# Reading a minibinder interface, one step at a time

The target is a bacterial DUF427 domain-containing protein.

Target sequence: MDNPAPGFSQFPNHRITATRTPSHVRVLAGGREIADSRAAFLVHETRHDPVWYLPPEDVERHVLAPSETRTYCPFKGYASYWTIELPDTRLEDAVWAYLEPYDECRPLTGYFAFYPDRVTIEVDGEPQRPT

Starting binder: GLEAALREAERKARELERELRRAGYDVTVTVEPSYHPDASDPATAFRLVITASDGAIVEVPADRVNPARVRIFLDRNGPYQGPNSARLLAQYP

Nothing here is measured experimentally; both the structures and the effects on binding are computational predictions.

## The binder loop around positions 81 and 83

Consider P83E. Relative to the starting design, predicted affinity is greatly raised. Neither proline nor glutamate at this loop position keeps a steady contact with the target, but the binder shifts its pose. Binder His36 now rests against target Glu68, binder Arg69 forms a salt bridge with target Asp117, and binder Arg76 gains a backbone hydrogen bond to target His48. Proline restricts the backbone, so removing it may let the binder settle differently. This design becomes the baseline, on which steps are built and judged until a better one replaces it.

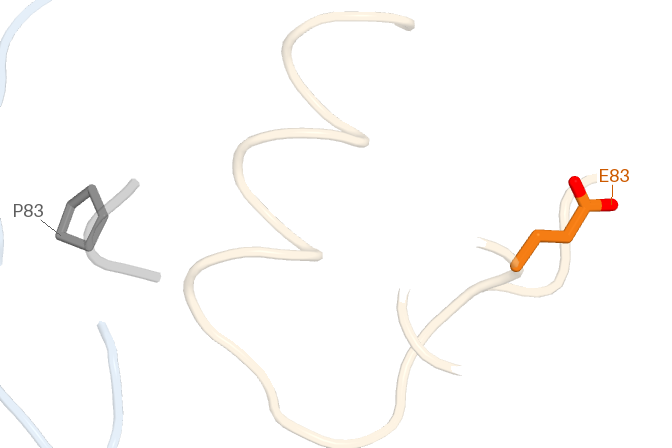
P83E with the old binder overlaid on the new pose; close-ups show old side chains gray, new ones orange and target residues blue, though none is near enough to draw here. The close-ups each come from a single predicted structure, whose polar contacts are dashed; only those that persist from model to model count as bonds in the text.

The next step, S40D/Q81H, registers a gain in computed affinity. Binder Gln81, which has had no lasting contact since the pose shifted, becomes a histidine that lies against target His48, perhaps helped by its flat ring. Loop position 40 makes no steady contact as serine or aspartate, but the substitutions arrive together, so neither can take sole credit. Both join the baseline.

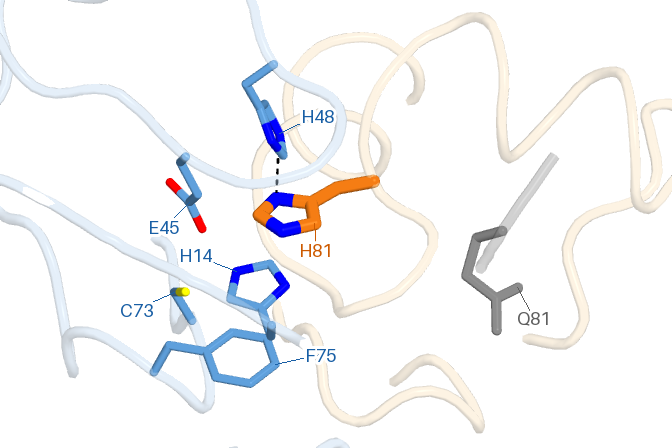
Q81H with target His14, Glu45, His48, Cys73 and Phe75, the old binder overlaid on the new pose.

## The pairing strand and the contact loops

Swapped into the baseline, A56S impairs predicted binding. This residue, on the binder's third strand, only grazes target Tyr72 and Pro74 before and after, so the contacts do not explain the loss. Ala56 stays.

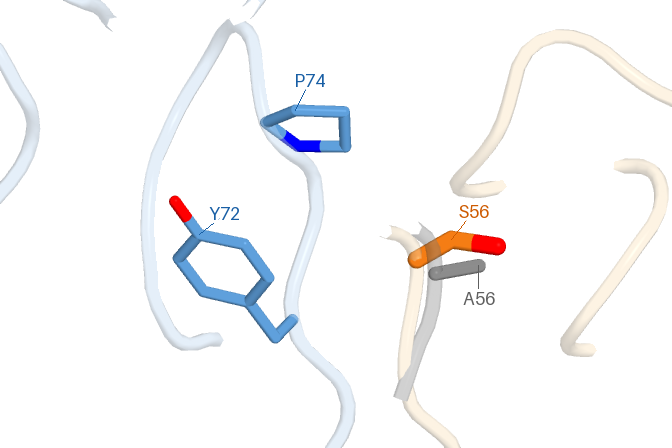
A56S beside target Tyr72 and Pro74.

Y35V/E59Q/P79A is predicted to make a better binder. In one binder loop, Tyr35 gives up its backbone hydrogen bond to target Glu68 and its packing against target Arg70; the smaller valine just brushes Glu68. On the third strand, Gln59 keeps glutamate's backbone pairing and packing with target Arg70, suggesting that a negative charge is unnecessary there. In another loop, Pro79 lies against target Phe11 and Phe75, whereas Ala79 contacts target Arg47 and makes a backbone hydrogen bond to it.

Elsewhere, binder Tyr80 gains packing against target Arg47, and binder Arg69 gains a hydrogen bond to the backbone of target Asp93. Binder His36 loses its backbone hydrogen bond to target Glu68, and binder His81 leaves target His48. The benefit cannot be assigned to one substitution, and all three are carried forward.

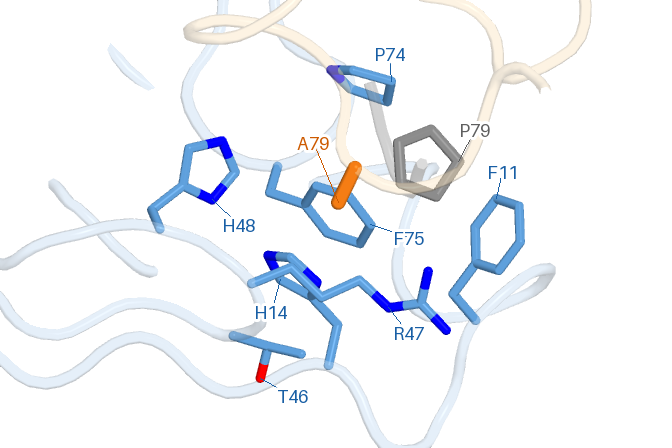
P79A among target Phe11, His14, Thr46, Arg47, His48, Pro74 and Phe75.

With D54S/I57V/L88D on the binder, predicted binding is far down, and no reliable pose emerges. In the baseline, loop residue Asp54 touches target Phe11, strand residue Ile57 both pairs with the backbone of target Tyr72 and packs against it, and Leu88 in the third helix skims target Arg47. Shortening the first two side chains could cost packing, while aspartate is a poorer helix former than leucine. The set is discarded.

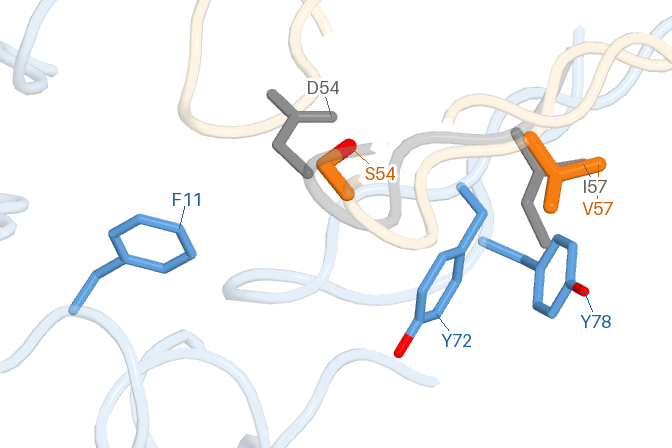
I57V and D54S with target Phe11, Tyr72 and Tyr78.

Consider I57L alone. Modelled affinity is sharply lowered, and the binder cannot be placed with confidence. Leucine matches isoleucine in size but branches farther from the backbone. Isoleucine's shape may better support the strand and its fit against target Tyr72, so even a conservative exchange can matter. Ile57 stays.

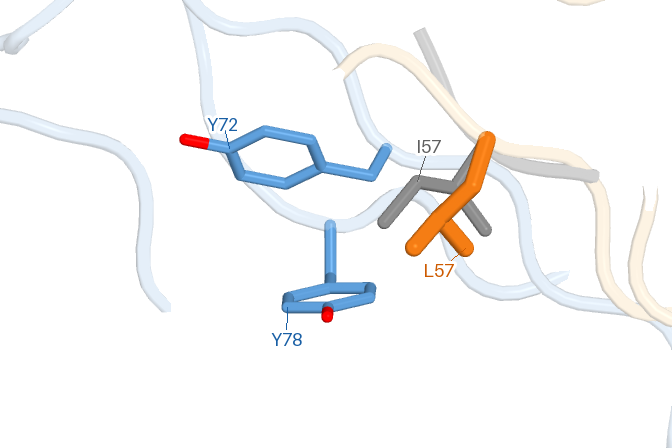
I57L beside target Tyr72 and Tyr78.

## The second helix and the neighboring strand

F73K registers a large fall in computed affinity, with no dependable pose. Phe73, on the binder's second helix, nestles among target Thr69, Thr71, Tyr81, Asp93 and Tyr115. Lysine could in principle pair with that aspartate, but a flexible, charged chain probably cannot replace a broad ring against the threonines and tyrosines. The baseline keeps Phe73.

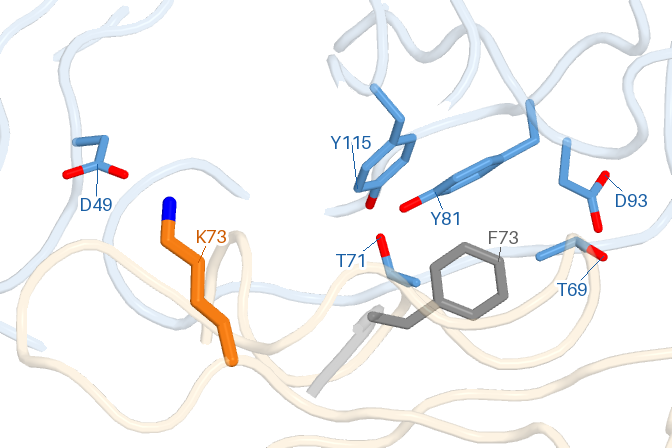
F73K overlaid on the earlier pose, with target Asp49, Thr69, Thr71, Tyr81, Asp93 and Tyr115.

Swapped into the baseline, I57F/R64Y severely impairs predicted binding. Binder Phe57 keeps the backbone bond and packing with target Tyr72 and also reaches target Tyr78. In the following loop, binder Arg64 has a salt bridge with target Glu92; tyrosine replaces it with a hydrogen bond and packing, and removes a like charge near target Arg90. The lost ion pair or the altered strand residue may outweigh the added contacts. Neither substitution is kept.

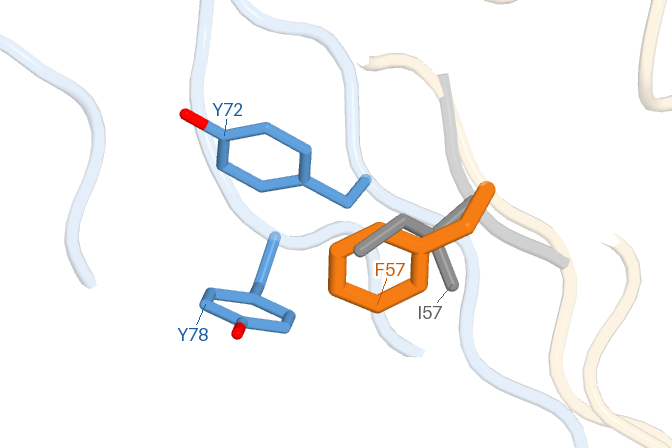
I57F beside target Tyr72 and Tyr78.

## Loops facing target Glu68 and His14

H36Y is predicted to make a much worse binder. Both rings lie against target Glu68, but histidine's hydrogen bond to it gives way to one involving backbone. Binder Arg69 and Phe73 also lose their contacts with target Asp93, suggesting that a larger ring in this loop disturbs how the second helix sits. His36 stays.

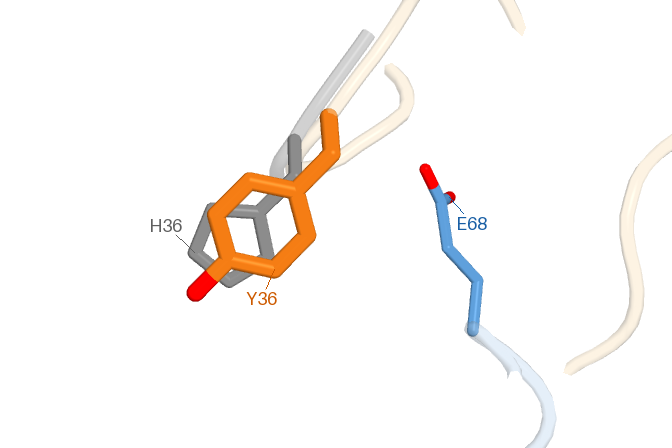
H36Y beside target Glu68.

With Y80L on the binder, modelled binding is far below the baseline. Loop residue Tyr80 fits against target Phe11, His14, Arg47 and Phe75 and hydrogen bonds to His14; leucine, lacking both ring and hydroxyl, holds no steady contact. The pose shifts, bringing binder His81 against target Phe75 and giving binder Gly82 backbone hydrogen bonds to target Thr71 and Tyr72. Meanwhile, binder His36 loses its hydrogen bond to target Glu68, and binder Arg69 loses its links to target Asp93 and Asp117. Tyr80 appears to anchor the arrangement and is retained.

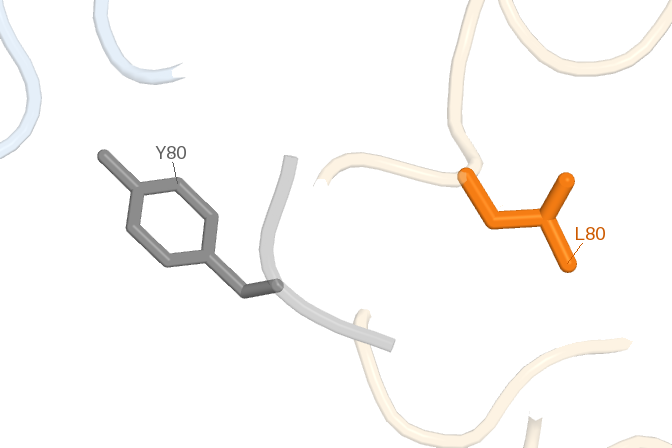
Y80L with the old binder overlaid on the new pose and no target residue near enough to draw.

V35T/R64L/Y80F registers a steep drop in computed affinity and leaves the pose uncertain. Binder Val35 has little contact to lose. However, Leu64 cannot form a salt bridge with target Glu92, and Phe80 lacks tyrosine's hydroxyl for bonding to target His14. Either polar loss could matter, but this step cannot separate them. The baseline is unchanged.

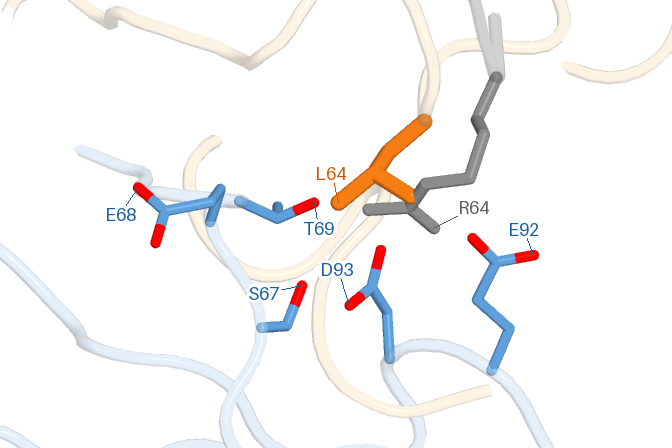
R64L overlaid on the earlier pose, with target Ser67, Glu68, Thr69, Glu92 and Asp93.

## The surface around the target's Arg70 to Tyr72 strand

Consider Q59M/R87G. Predicted affinity is greatly lowered, with no trustworthy pose. Methionine removes the polar amide of binder Gln59 beside target Arg70. Binder Arg87 has no lasting target contact, but glycine there might loosen the third helix. Both substitutions are dropped.

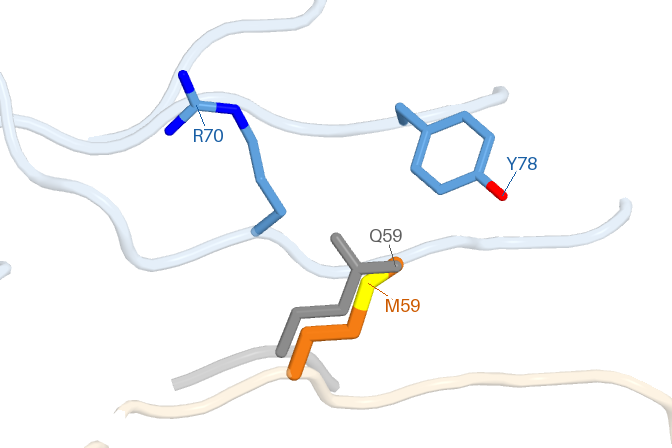
Q59M beside target Arg70 and Tyr78.

Swapped into the baseline, I57V/I72P/F73K badly impairs modelled binding, and no convincing complex forms. It trims binder Ile57 beside target Tyr72, replaces binder Ile72, which leans on target Tyr115, with a helix-breaking proline, and removes the ring of binder Phe73. F73K alone already causes a large predicted loss, so little can be concluded about its companions. None is kept.

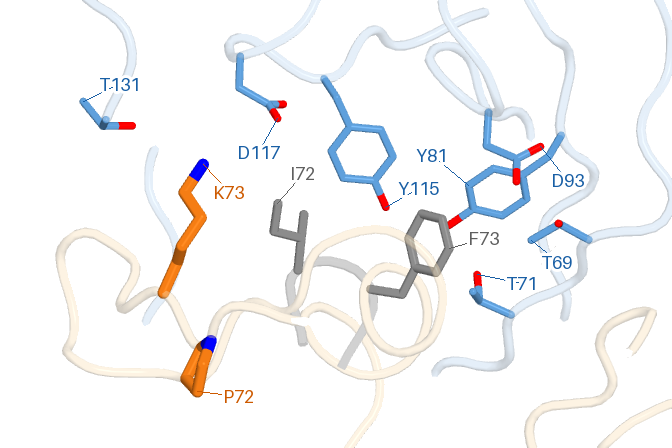
F73K and I72P overlaid on the earlier pose, with target residues including Thr71, Tyr81, Asp93 and Tyr115.

I57M/F73H/G78A is expected to make a far worse binder, and its placement is unresolved. Methionine removes the branching beside target Tyr72, and histidine offers a smaller, more polar ring to target Tyr81 and Tyr115. Binder Gly78 hardly reaches target His48, although alanine could restrict its loop. Any of these might contribute, and the baseline stands.

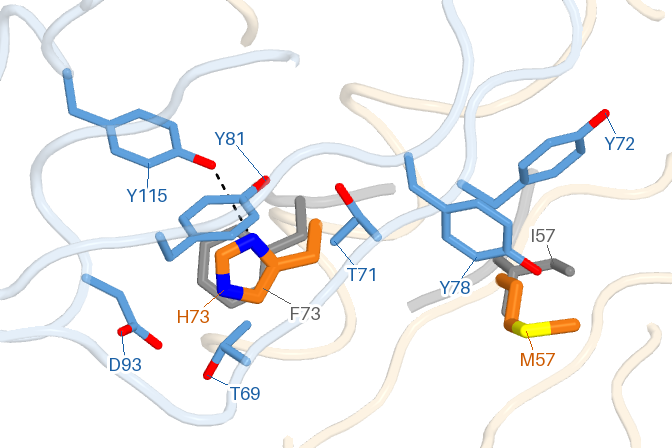
F73H and I57M with target Thr69, Thr71, Tyr72, Tyr78, Tyr81, Asp93 and Tyr115.

With V58I/F73K on the binder, predicted binding is far down, without a reliable pose. Isoleucine adds bulk where binder Val58, on the third strand, meets target Thr71. Losing the Phe73 ring could account for the result by itself, leaving the effect of V58I unknown. The pair is set aside.

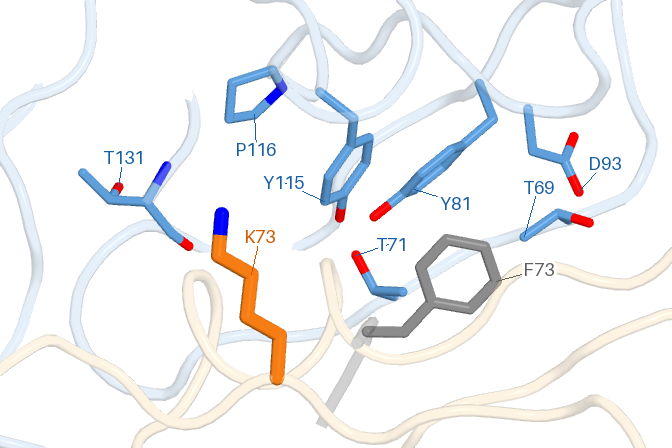
F73K overlaid on the earlier pose, with target residues including Thr69, Thr71, Tyr81, Asp93 and Tyr115.

Consider V58R. Computed affinity is greatly lowered, and the binder finds no clear placement. Valine is compact and suits a strand, whereas arginine is long and costly to shield from water. The space against target Thr71 probably cannot accommodate it, and Val58 stays.

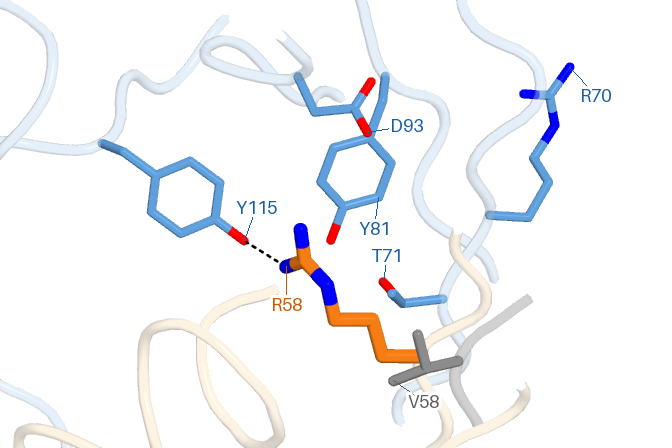
V58R with target Arg70, Thr71, Tyr81, Asp93 and Tyr115.

Q59Y/R87Q registers a large loss of predicted affinity, again with an uncertain pose. A tyrosine ring may fit poorly where binder Gln59 lies along target Arg70. As in Q59M/R87G, however, binder Arg87 changes too, so an indirect role for that helix residue remains possible. Neither substitution is adopted.

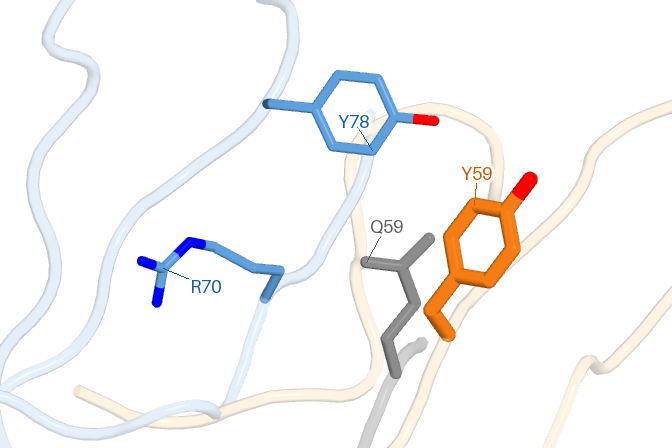
Q59Y overlaid on the earlier pose, beside target Arg70 and Tyr78.

Swapped into the baseline, V35I/A56Q/F73W strongly impairs predicted binding and yields no dependable pose. All three side chains grow. Binder Val35 only brushes target Glu68, as Ala56 does target Tyr72 and Pro74, while binder Phe73 is already well surrounded. Tryptophan may be too large there, though this step does not isolate it. The set is discarded.

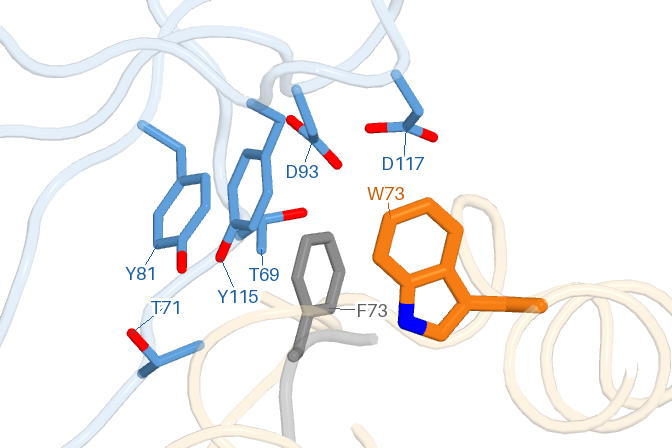
F73W overlaid on the earlier pose, with target Thr69, Thr71, Tyr81, Asp93, Tyr115 and Asp117.

## The loop against target Arg47

A79R is predicted to make a much worse binder, with no well-defined pose. Binder Ala79 sits against target Arg47 and makes a backbone hydrogen bond to it. An arginine here would bring bulk and a like charge, plausibly also dislodging binder Tyr80 next door. Ala79 stays.

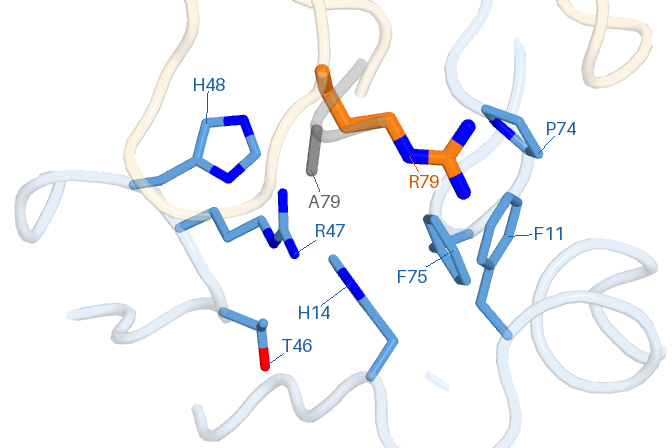
A79R overlaid on the earlier pose, with target residues including Phe11, His14, Arg47, His48 and Phe75.

## What this target wants from a binder

The best design carries Y35V/S40D/E59Q/P79A/Q81H/P83E. It is predicted to bind far better than the start, with a confidently modelled interface.

Final binder: GLEAALREAERKARELERELRRAGYDVTVTVEPSVHPDADDPATAFRLVITASDGAIVQVPADRVNPARVRIFLDRNGAYHGENSARLLAQYP

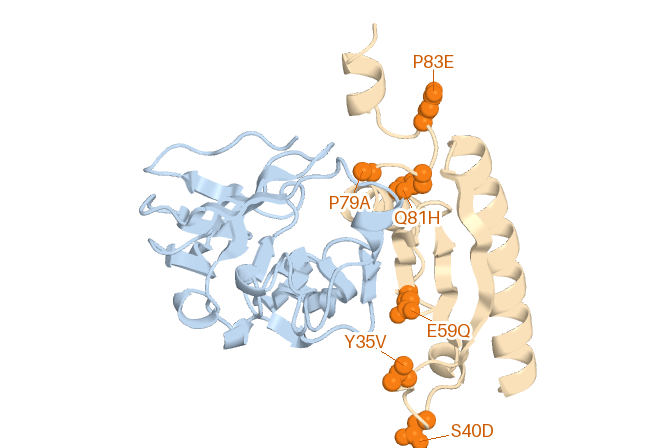
The final complex, with the target pale blue, the binder pale orange and side chains that differ from the start as orange spheres.

The predictions favor a binder strand that pairs with the backbone of target Arg70 and Tyr72, carrying isoleucine at 57, compact valine at 58 and glutamine at 59. On the second helix, they favor the nonpolar ring of Phe73 against target Tyr81 and Tyr115, and positive Arg69 beside target Asp117. Binder Ile72, Asp75, Arg76 and Asn77 add packing and hydrogen bonds, though none is tested alone.

In the binder's loops, the predictions favor small Ala79 against target Arg47, Tyr80 with its ring and hydroxyl near target Phe11 and His14, and His36 against target Glu68. Binder Asp54 and Arg64 also make contacts, but are changed only in combinations. Glutamate is strongly preferred to proline at binder position 83, despite having no steady target contact.

The predictions argue against long, positive side chains at binder positions 58, 73 and 79, leucine at 57 or 80, serine at 56 and tyrosine at 36. They also caution against judging a substitution by the contacts it adds without checking those lost across the rest of the interface.